Designing a minibinder against bacterial single-stranded DNA-binding protein

The target is a bacterial single-stranded DNA-binding protein: MASFNKVILMGNLTRDPEVRTTPSGLKIAKFGLAVNRKYRTRDNELKEETTFVDIDAFGTQAETLERYCEKGSPLLVEGRLRLDQWQTSNGENRSKLSVVLENFQLMGGRSAAPESKSSEATAPKPQPSKDNTLKGDDDIPF

The starting design is a helical minibinder of 64 residues: DDYLYYKDIFILAVKYGDYESLRELKRKGKLKIVYEGALEQALREGDYEFYSIAESRYKYVINQ

Predicted starting complex, target first:
Amino acid sequence: MASFNKVILMGNLTRDPEVRTTPSGLKIAKFGLAVNRKYRTRDNELKEETTFVDIDAFGTQAETLERYCEKGSPLLVEGRLRLDQWQTSNGENRSKLSVVLENFQLMGGRSAAPESKSSEATAPKPQPSKDNTLKGDDDIPF
Amino acid sequence: DDYLYYKDIFILAVKYGDYESLRELKRKGKLKIVYEGALEQALREGDYEFYSIAESRYKYVINQ
């Protein structure tokens, strides 16, 4: 049976990552991401919505997020949806939907590189001039 | 709350072969409930490799 589960979101952290450490020293980070959307209704009213998504990160990614992210940090995340379901001690059924982080990109802040413009290697491909007129393109950016 | 935290510990411990964390879950009386939840989740997600590894590591810990 075929299936596919992938989520890609870009937004801002709703809080500093909550980080916990296992007995063996591995890290678990949990945070929220606020994702905004603007649209027009059929009555031509402009509306804005914010969707809040819980994100779980593990291991070295959790360490990086702890070190470099805080409330408000912009972040691009890629991951998969995970539904947790359980019953409390009172017999109540609970569930929670979250994104398990697979990859992320820091979108702007003082990143892990404290000013690491390390070697300013210049661009080697000098803009070779030339007929660069592209055809084509259109390039499609992704 | 505490369940989701313990379940995440279990999942991570299975992936890294972290038997110390699995034994700690057992000492806290949480191992069976998070094992069952993690296996159920693995089936919903079609993660049969995790299911197999989790079952193997769980059985090792409970038979010590």
């Amino acid at each position: 049976m075929a299936s596919f589960n992938k989520v890609i979101l870009m937004g801002n952290l709703t809080r500093d990552p909550e980080v916990r450490t296992t007995p063996s020293g591995l890290k678990i980070a949990k945070f929220g991401l606020a994702v905004n959307r603007k649209y027009r209704t059929r009555d031509n009213e402009l509306k804005e919505e914010t969707t809040f998504v819980d994100i779980d990160a593990f291991g070295t990614q959790a360490e990086t997020l702890e070190r470099y992210c805080e409330k408000g940090s912009p972040l691009l995340v890629e991951g998969r949806l995970r539904l947790d379901q359980w019953q409390t001690s009172n017999g109540e059924n609970r569930s929670k939907l979250s994104v398990v982080l697979e990859n992320f990109q820091l979108m702007g802040g003082r990143s892990a590189a404290p000013e690491s413009k390390s070697s300013e290697a210049t661009a080697p491909k000098p803009q070779p001039s030339k007929d660069n007129t592209l055809k084509g393109d259109d390039d499609i950016p992704f | 709350d505490d369940y989701l935290y313990y379940k995440d510990i279990f999942i991570l411990a299975v992936k890294y072969g972290d038997y110390e964390s699995l034994r700690e879950l057992k000492r806290k009386g949480k191992l069976k409930i998070v094992y069952e939840g993690a296996l159920e989740q693995a089936l919903r997600e079609g993660d049969y490799e995790f299911y197999s590894i989790a079952e193997s590591r769980y059985k090792y810990v409970i038979n010590q």

The site lies mostly on the target's beta strands. Target Leu26, Ile28 and Phe58 form a hydrophobic patch next to a charged group made up of Lys30, Asp56, Arg82 and Asp84. The binder's first helix lies across both and reaches target Trp86, its second helix meets the target loop at Pro23, and its third sits by target Arg82.

All structures and binding outcomes described here are computed, not measured. Each design makes one swap in the binder and is compared with the parent, the best design up to that point.

1. What does Asp8Arg do in the first helix? Binder Asp8 rests against target Ile28 and Phe58 and forms salt bridges with Lys30 and Arg82, although it also lies near the target's negative Asp56. The swap is predicted to diminish binding sharply. The variant has no reliable pose, probably because reversing the charge turns two attractions into repulsions.

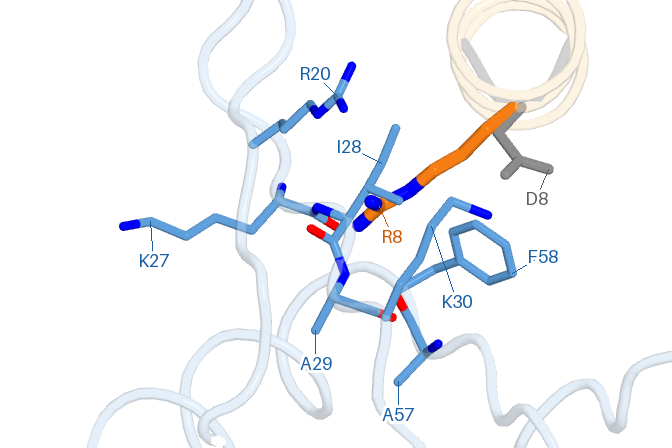
Asp8Arg laid onto the parent's pose, with the old side chain in gray, the new one in orange and target residues, including Ile28, Lys30 and Phe58, in blue. These views use one predicted model apiece and draw its polar contacts as dashes; a bond that most other predictions lack is treated as absent in the text.

2. How does Leu12Pro fare, one turn along the same helix? Binder Leu12 covers target Leu26, Ile28 and Phe58. This design is a far poorer predicted binder. It cannot be placed on the target with confidence. Proline lacks the backbone NH that a helix needs and has less reach than leucine, so it likely both distorts the helix and uncovers the patch.

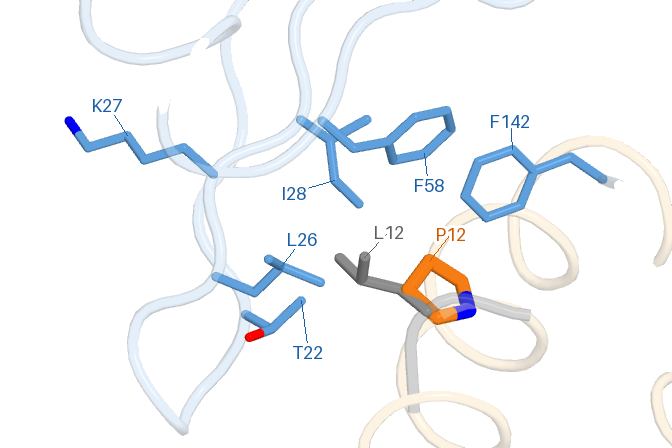
Leu12Pro with target Leu26, Ile28 and Phe58.

3. What comes of Gln41Leu in the third helix? Binder Gln41 lies against target Arg82. The swap is predicted to boost binding, and this design becomes the parent. Leu41 touches the same arginine, so the benefit may come from a better match between a nonpolar side chain and the hydrocarbon portion of Arg82.

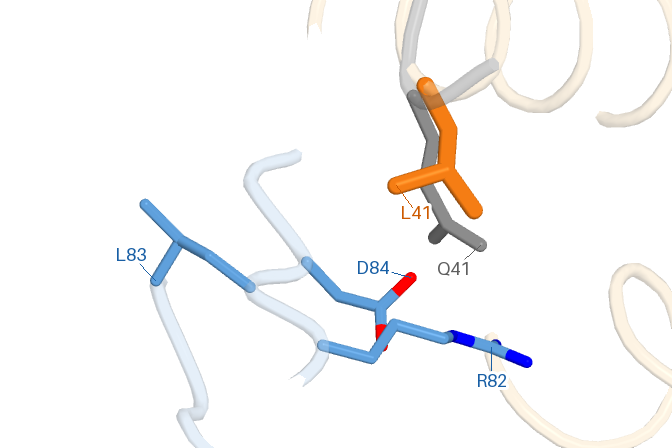
Gln41Leu beside target Arg82, Leu83 and Asp84.

4. What happens with Ile9Met? Binder Ile9, in the first helix, touches target Thr22. The result is a predicted gain, and Met9 is carried forward with Leu41 in the new parent. Methionine keeps the Thr22 contact and adds target Pro23, while binder Tyr5 loses a contact with target Lys30. The longer, unbranched side chain seems better able to reach the target loop.

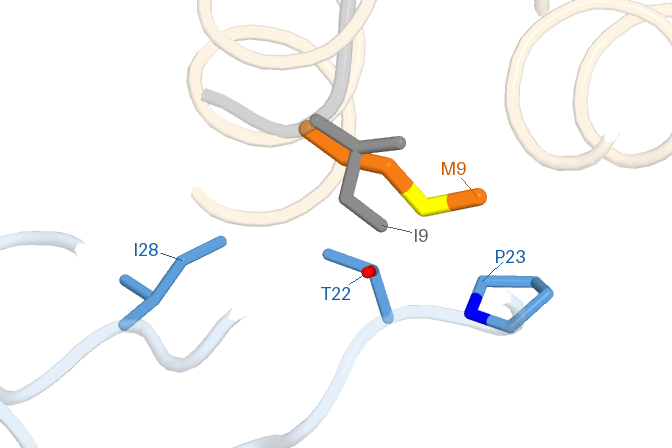
Ile9Met with target Thr22, Pro23 and Ile28.

5. How does Tyr16Glu compare with the parent? Binder Tyr16, late in the first helix, leans on target Leu26. Predicted binding is about the same, and the parent keeps its tyrosine. Glu16 still touches Leu26, which suggests that a ring is not essential here. Binder Leu12 also loses a contact that it makes in the parent with Phe142, at the tip of the target's tail, at no evident cost.

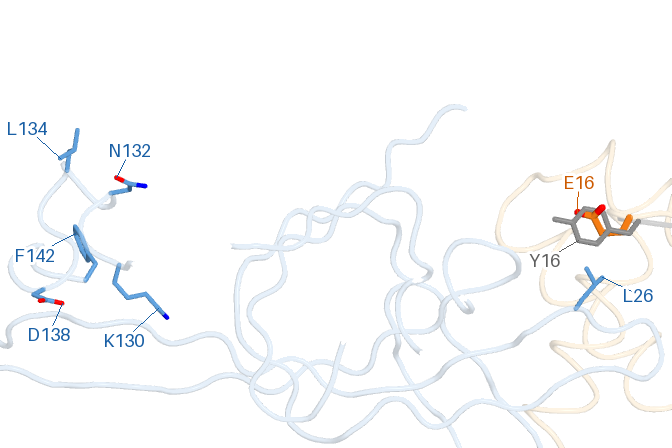
Tyr16Glu with target Leu26 and tail residues including Asp138 and Phe142.

6. What is the effect of Leu4Met? Binder Leu4, early in the first helix, nestles among target Asp84, Trp86 and Lys96. The design is a poorer predicted binder. Met4 touches the same three residues, and binder Glu45 even gains a salt bridge with target Arg80, so the contacts do not explain the loss. Leucine's branched, less flexible shape may simply fit better.

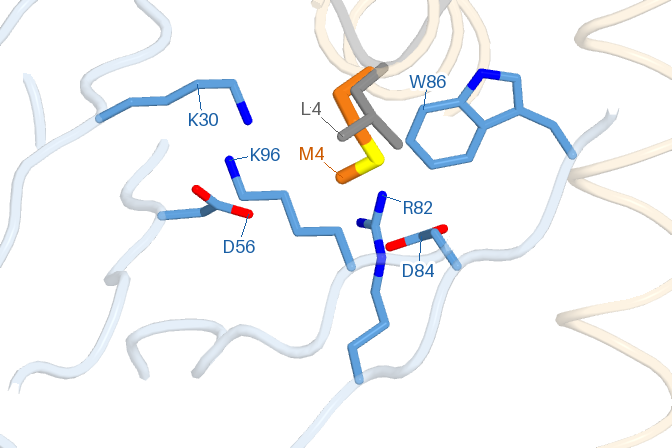
Leu4Met among target Asp84, Trp86 and Lys96.

7. What follows from Leu41Glu? In the parent, binder Leu41 rests on target Arg82. The predicted loss is large. Glu41 still touches the arginine but forms no salt bridge with it, and it brings a negative charge close to target Asp84. That repulsion and the loss of nonpolar surface probably outweigh any relief from binder Lys7 no longer being near Arg82.

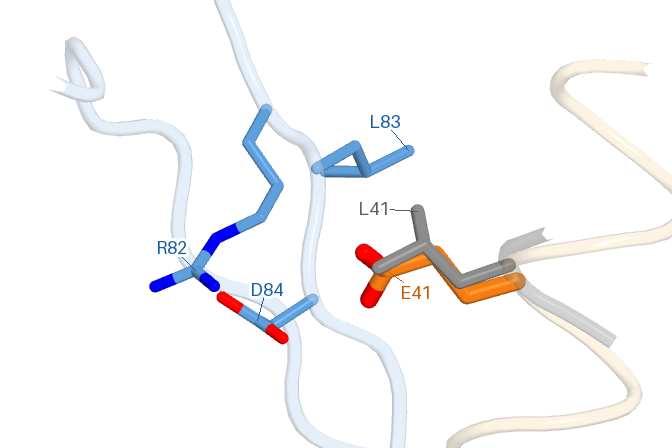
Leu41Glu next to target Arg82, Leu83 and Asp84.

8. What does Asp18Leu do in the loop after the first helix? Binder Asp18 forms a hydrogen bond with target Ser24. The swap is predicted to diminish binding greatly. Leu18 touches target Ser24 and Leu26, but its side chain cannot hydrogen-bond. Meanwhile binder Leu12 loses target Leu26, and binder Ile11 loses target Phe142. The aspartate's polar link may help seat the neighboring helix.

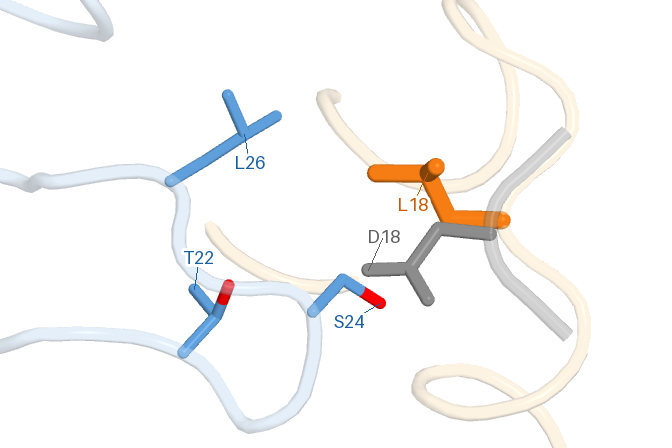
Asp18Leu with target Thr22, Ser24 and Leu26.

9. How does the binder respond to Leu12Lys? The parent's Leu12 contacts target Leu26, Ile28, Phe58 and Phe142. The variant is a much poorer predicted binder. No dependable pose emerges, plausibly because burying a charge among these nonpolar residues is costly. Lysine is comfortable in helices, so this result points to the side chain's role more directly than the proline result does.

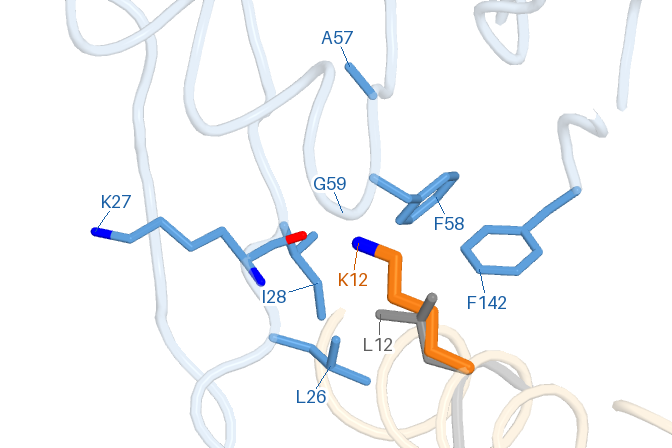
Leu12Lys laid onto the parent's pose, with target Leu26, Ile28, Phe58 and Phe142.

10. Where does Leu4Glu lead? Binder Leu4 sits against target Trp86, with target Asp84 and Lys96 also in contact. The outcome is a large predicted loss. The binder's placement becomes uncertain. Glutamate could in principle pair with Lys96, but it is likely a poor partner for both the tryptophan ring and the negative Asp84. Taken with the methionine result, this suggests that both shape and nonpolar character matter here.

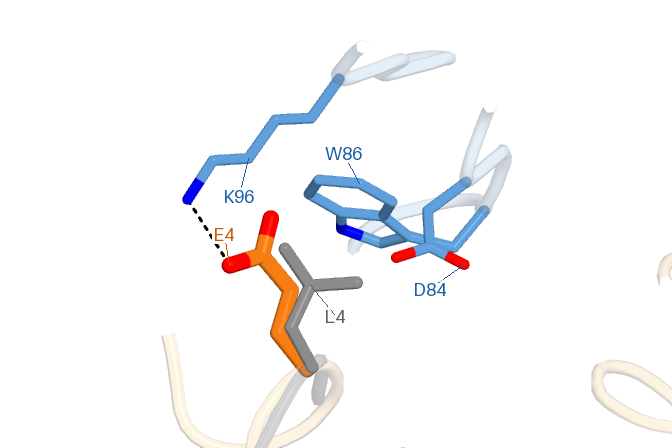
Leu4Glu with target Asp84, Trp86 and Lys96.

11. What about Asp8Phe? Binder Asp8 touches target Ile28 and Phe58 while pairing with target Lys30 and Arg82. The swap is predicted to diminish binding steeply. The ring contacts target Ile28, Asp56, Phe58, Arg82 and Ile140, and binder Ile11 and Lys15 find new partners in the target's tail. Both salt bridges are gone, however, and the added packing apparently cannot replace them.

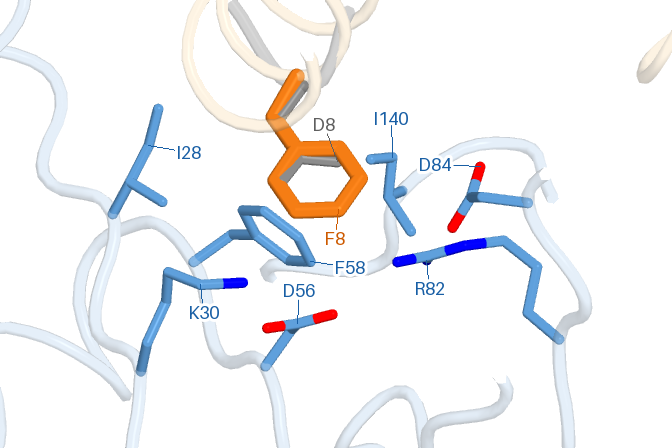
Asp8Phe amid target Ile28, Lys30, Asp56, Phe58, Arg82 and Ile140.

12. How does Lys7Asn turn out? Binder Lys7, in the first helix, makes a salt bridge with target Asp84 while lying near the target's positive Arg82. This is a far poorer predicted binder. Asn7 hydrogen-bonds to Asp84, and binder Leu12 loses target Leu26 and Phe142. New links from binder Arg44 to target Gln85 and from binder Glu45 to target Arg80 do not compensate. Lysine's charge and reach seem well worth its closeness to the arginine.

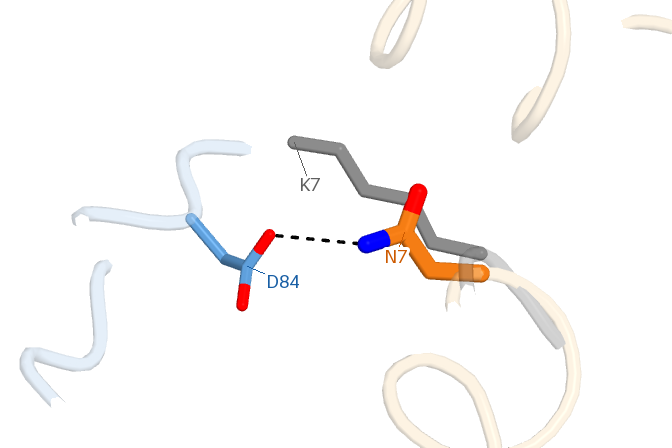
Lys7Asn with target Asp84, the parent laid onto the new pose.

13. What does Glu45Arg do in the third helix? Binder Glu45 only grazes target Arg80, Leu81 and Arg82. The swap brings a large predicted loss. Arg45 touches target Phe142, and the first helix's contacts with the target's tail rearrange. It also puts a positive charge near target Arg80, the likeliest source of the penalty. A residue can matter through its charge even when it makes little direct contact.

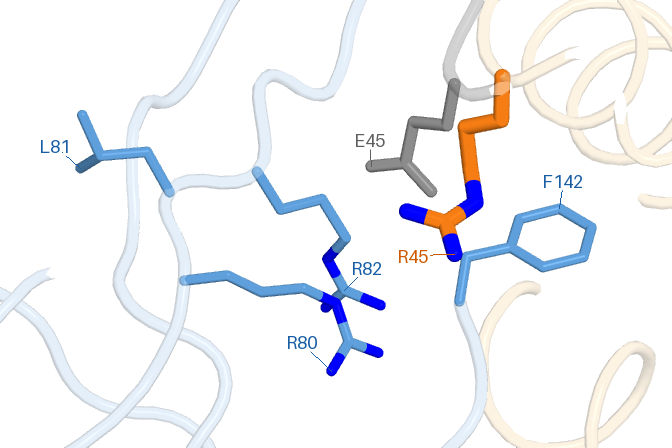
Glu45Arg near target Arg80, Leu81, Arg82 and Phe142.

14. What is the result of Leu41Arg? Binder Leu41 has one partner, target Arg82. The design is a poorer predicted binder, though the drop is smaller than with glutamate. Arg41 keeps that contact and gains a salt bridge with target Asp84, but sets its own positive charge beside Arg82. With opposite charges side by side on the target, either charge at this position meets a repelling neighbor, which may be why neutral leucine does better.

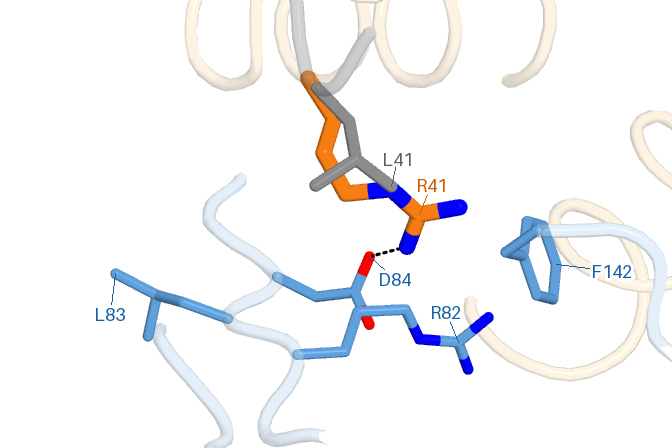
Leu41Arg with target Arg82, Leu83, Asp84 and Phe142.

15. How does Asp8Tyr fare? Binder Asp8 bridges target Lys30 and Arg82 at the edge of the hydrophobic patch. The predicted loss is large. Tyr8 lies against target Phe58 and Arg82 and hydrogen-bonds to target Asp84, while contacts with the target's tail shift. As with phenylalanine, a neutral ring appears to be no substitute for two salt bridges, even with a polar tip.

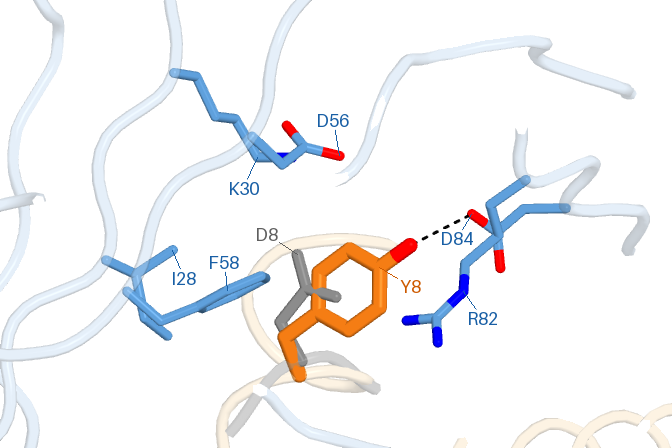
Asp8Tyr among target Lys30, Phe58, Arg82 and Asp84.

16. What happens with Asp8Ser? Besides its two salt bridges, binder Asp8 touches target Ile28 and Phe58 and sits close to the like charge of target Asp56. The swap is predicted to diminish binding severely. Ser8 keeps Ile28 and Phe58, but the salt bridges vanish, the pose shifts, and binder Leu12 loses target Leu26 and Phe142. Small, aromatic and positive replacements all fare badly, so the missing negative charge is the probable common cause.

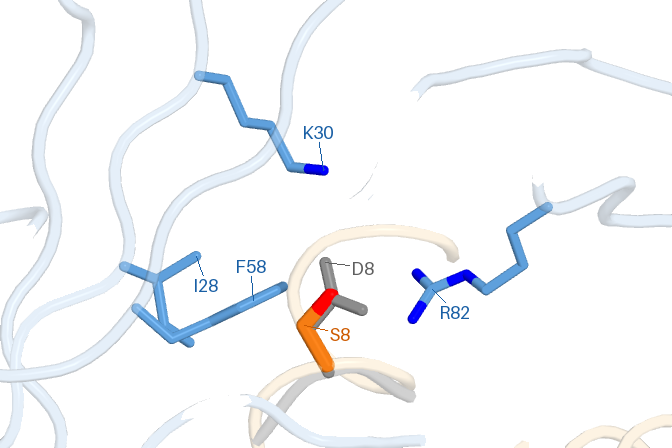
Asp8Ser with target Ile28, Lys30, Phe58 and Arg82.

17. What comes of Tyr5Asp? Binder Tyr5, in the first helix, lies against target Arg20 and Ile28. The variant is a much poorer predicted binder. It yields no trustworthy pose. Although aspartate complements arginine in charge, it is probably too short and too polar to replace a ring that spans both residues.

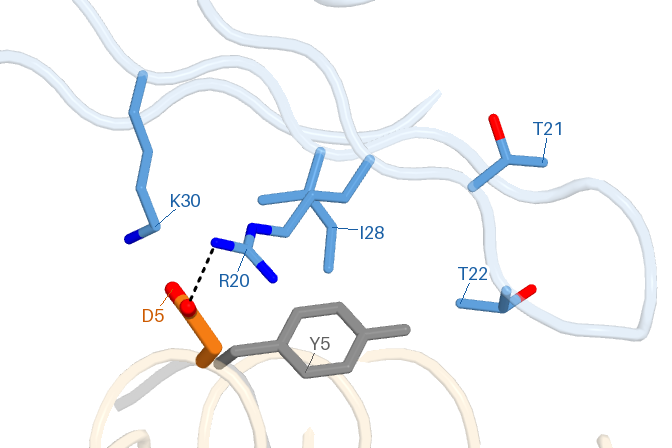
Tyr5Asp with target Arg20, Thr22, Ile28 and Lys30.

The best design overall is Ile9Met + Gln41Leu: DDYLYYKDMFILAVKYGDYESLRELKRKGKLKIVYEGALELALREGDYEFYSIAESRYKYVINQ

It is a far better predicted binder than the starting design, and its interface is modelled with confidence.

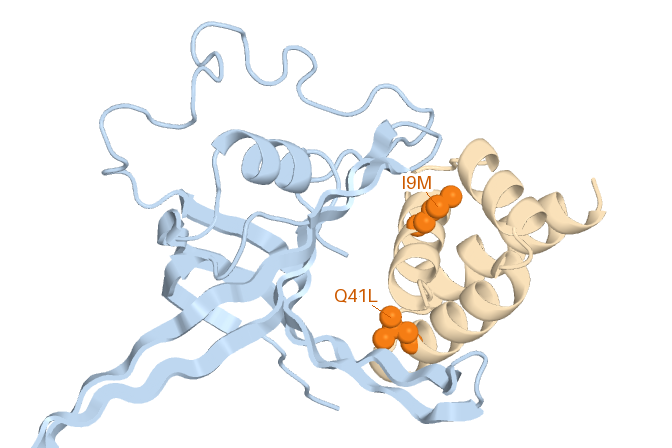
The whole final complex, with the target in pale blue, the binder in pale orange and the side chains from Ile9Met + Gln41Leu as orange spheres.

What does this target want from a binder? The predictions favor a first helix that combines nonpolar packing with well-placed charges. The packing comes from binder Leu4 against target Trp86, binder Tyr5 across target Arg20 and Ile28, and binder Leu12 on target Leu26, Ile28 and Phe58, with binder Met9 reaching target Thr22 and Pro23. The charges are a negative Asp8 for target Lys30 and Arg82 and a positive Lys7 for target Asp84. Beyond that helix, the predictions favor binder Asp18 as a hydrogen-bond partner for target Ser24, and a neutral, nonpolar Leu41 against target Arg82. Binder position 16 is more forgiving, accepting either tyrosine or glutamate.

The predictions disfavor charges at binder positions 4, 5, 12 and 41, proline at 12, methionine at 4 and a positive residue at 45. They also disfavor giving up the salt bridges at binder positions 7 and 8 or the hydrogen bond at 18, even for a side chain that touches more of the target.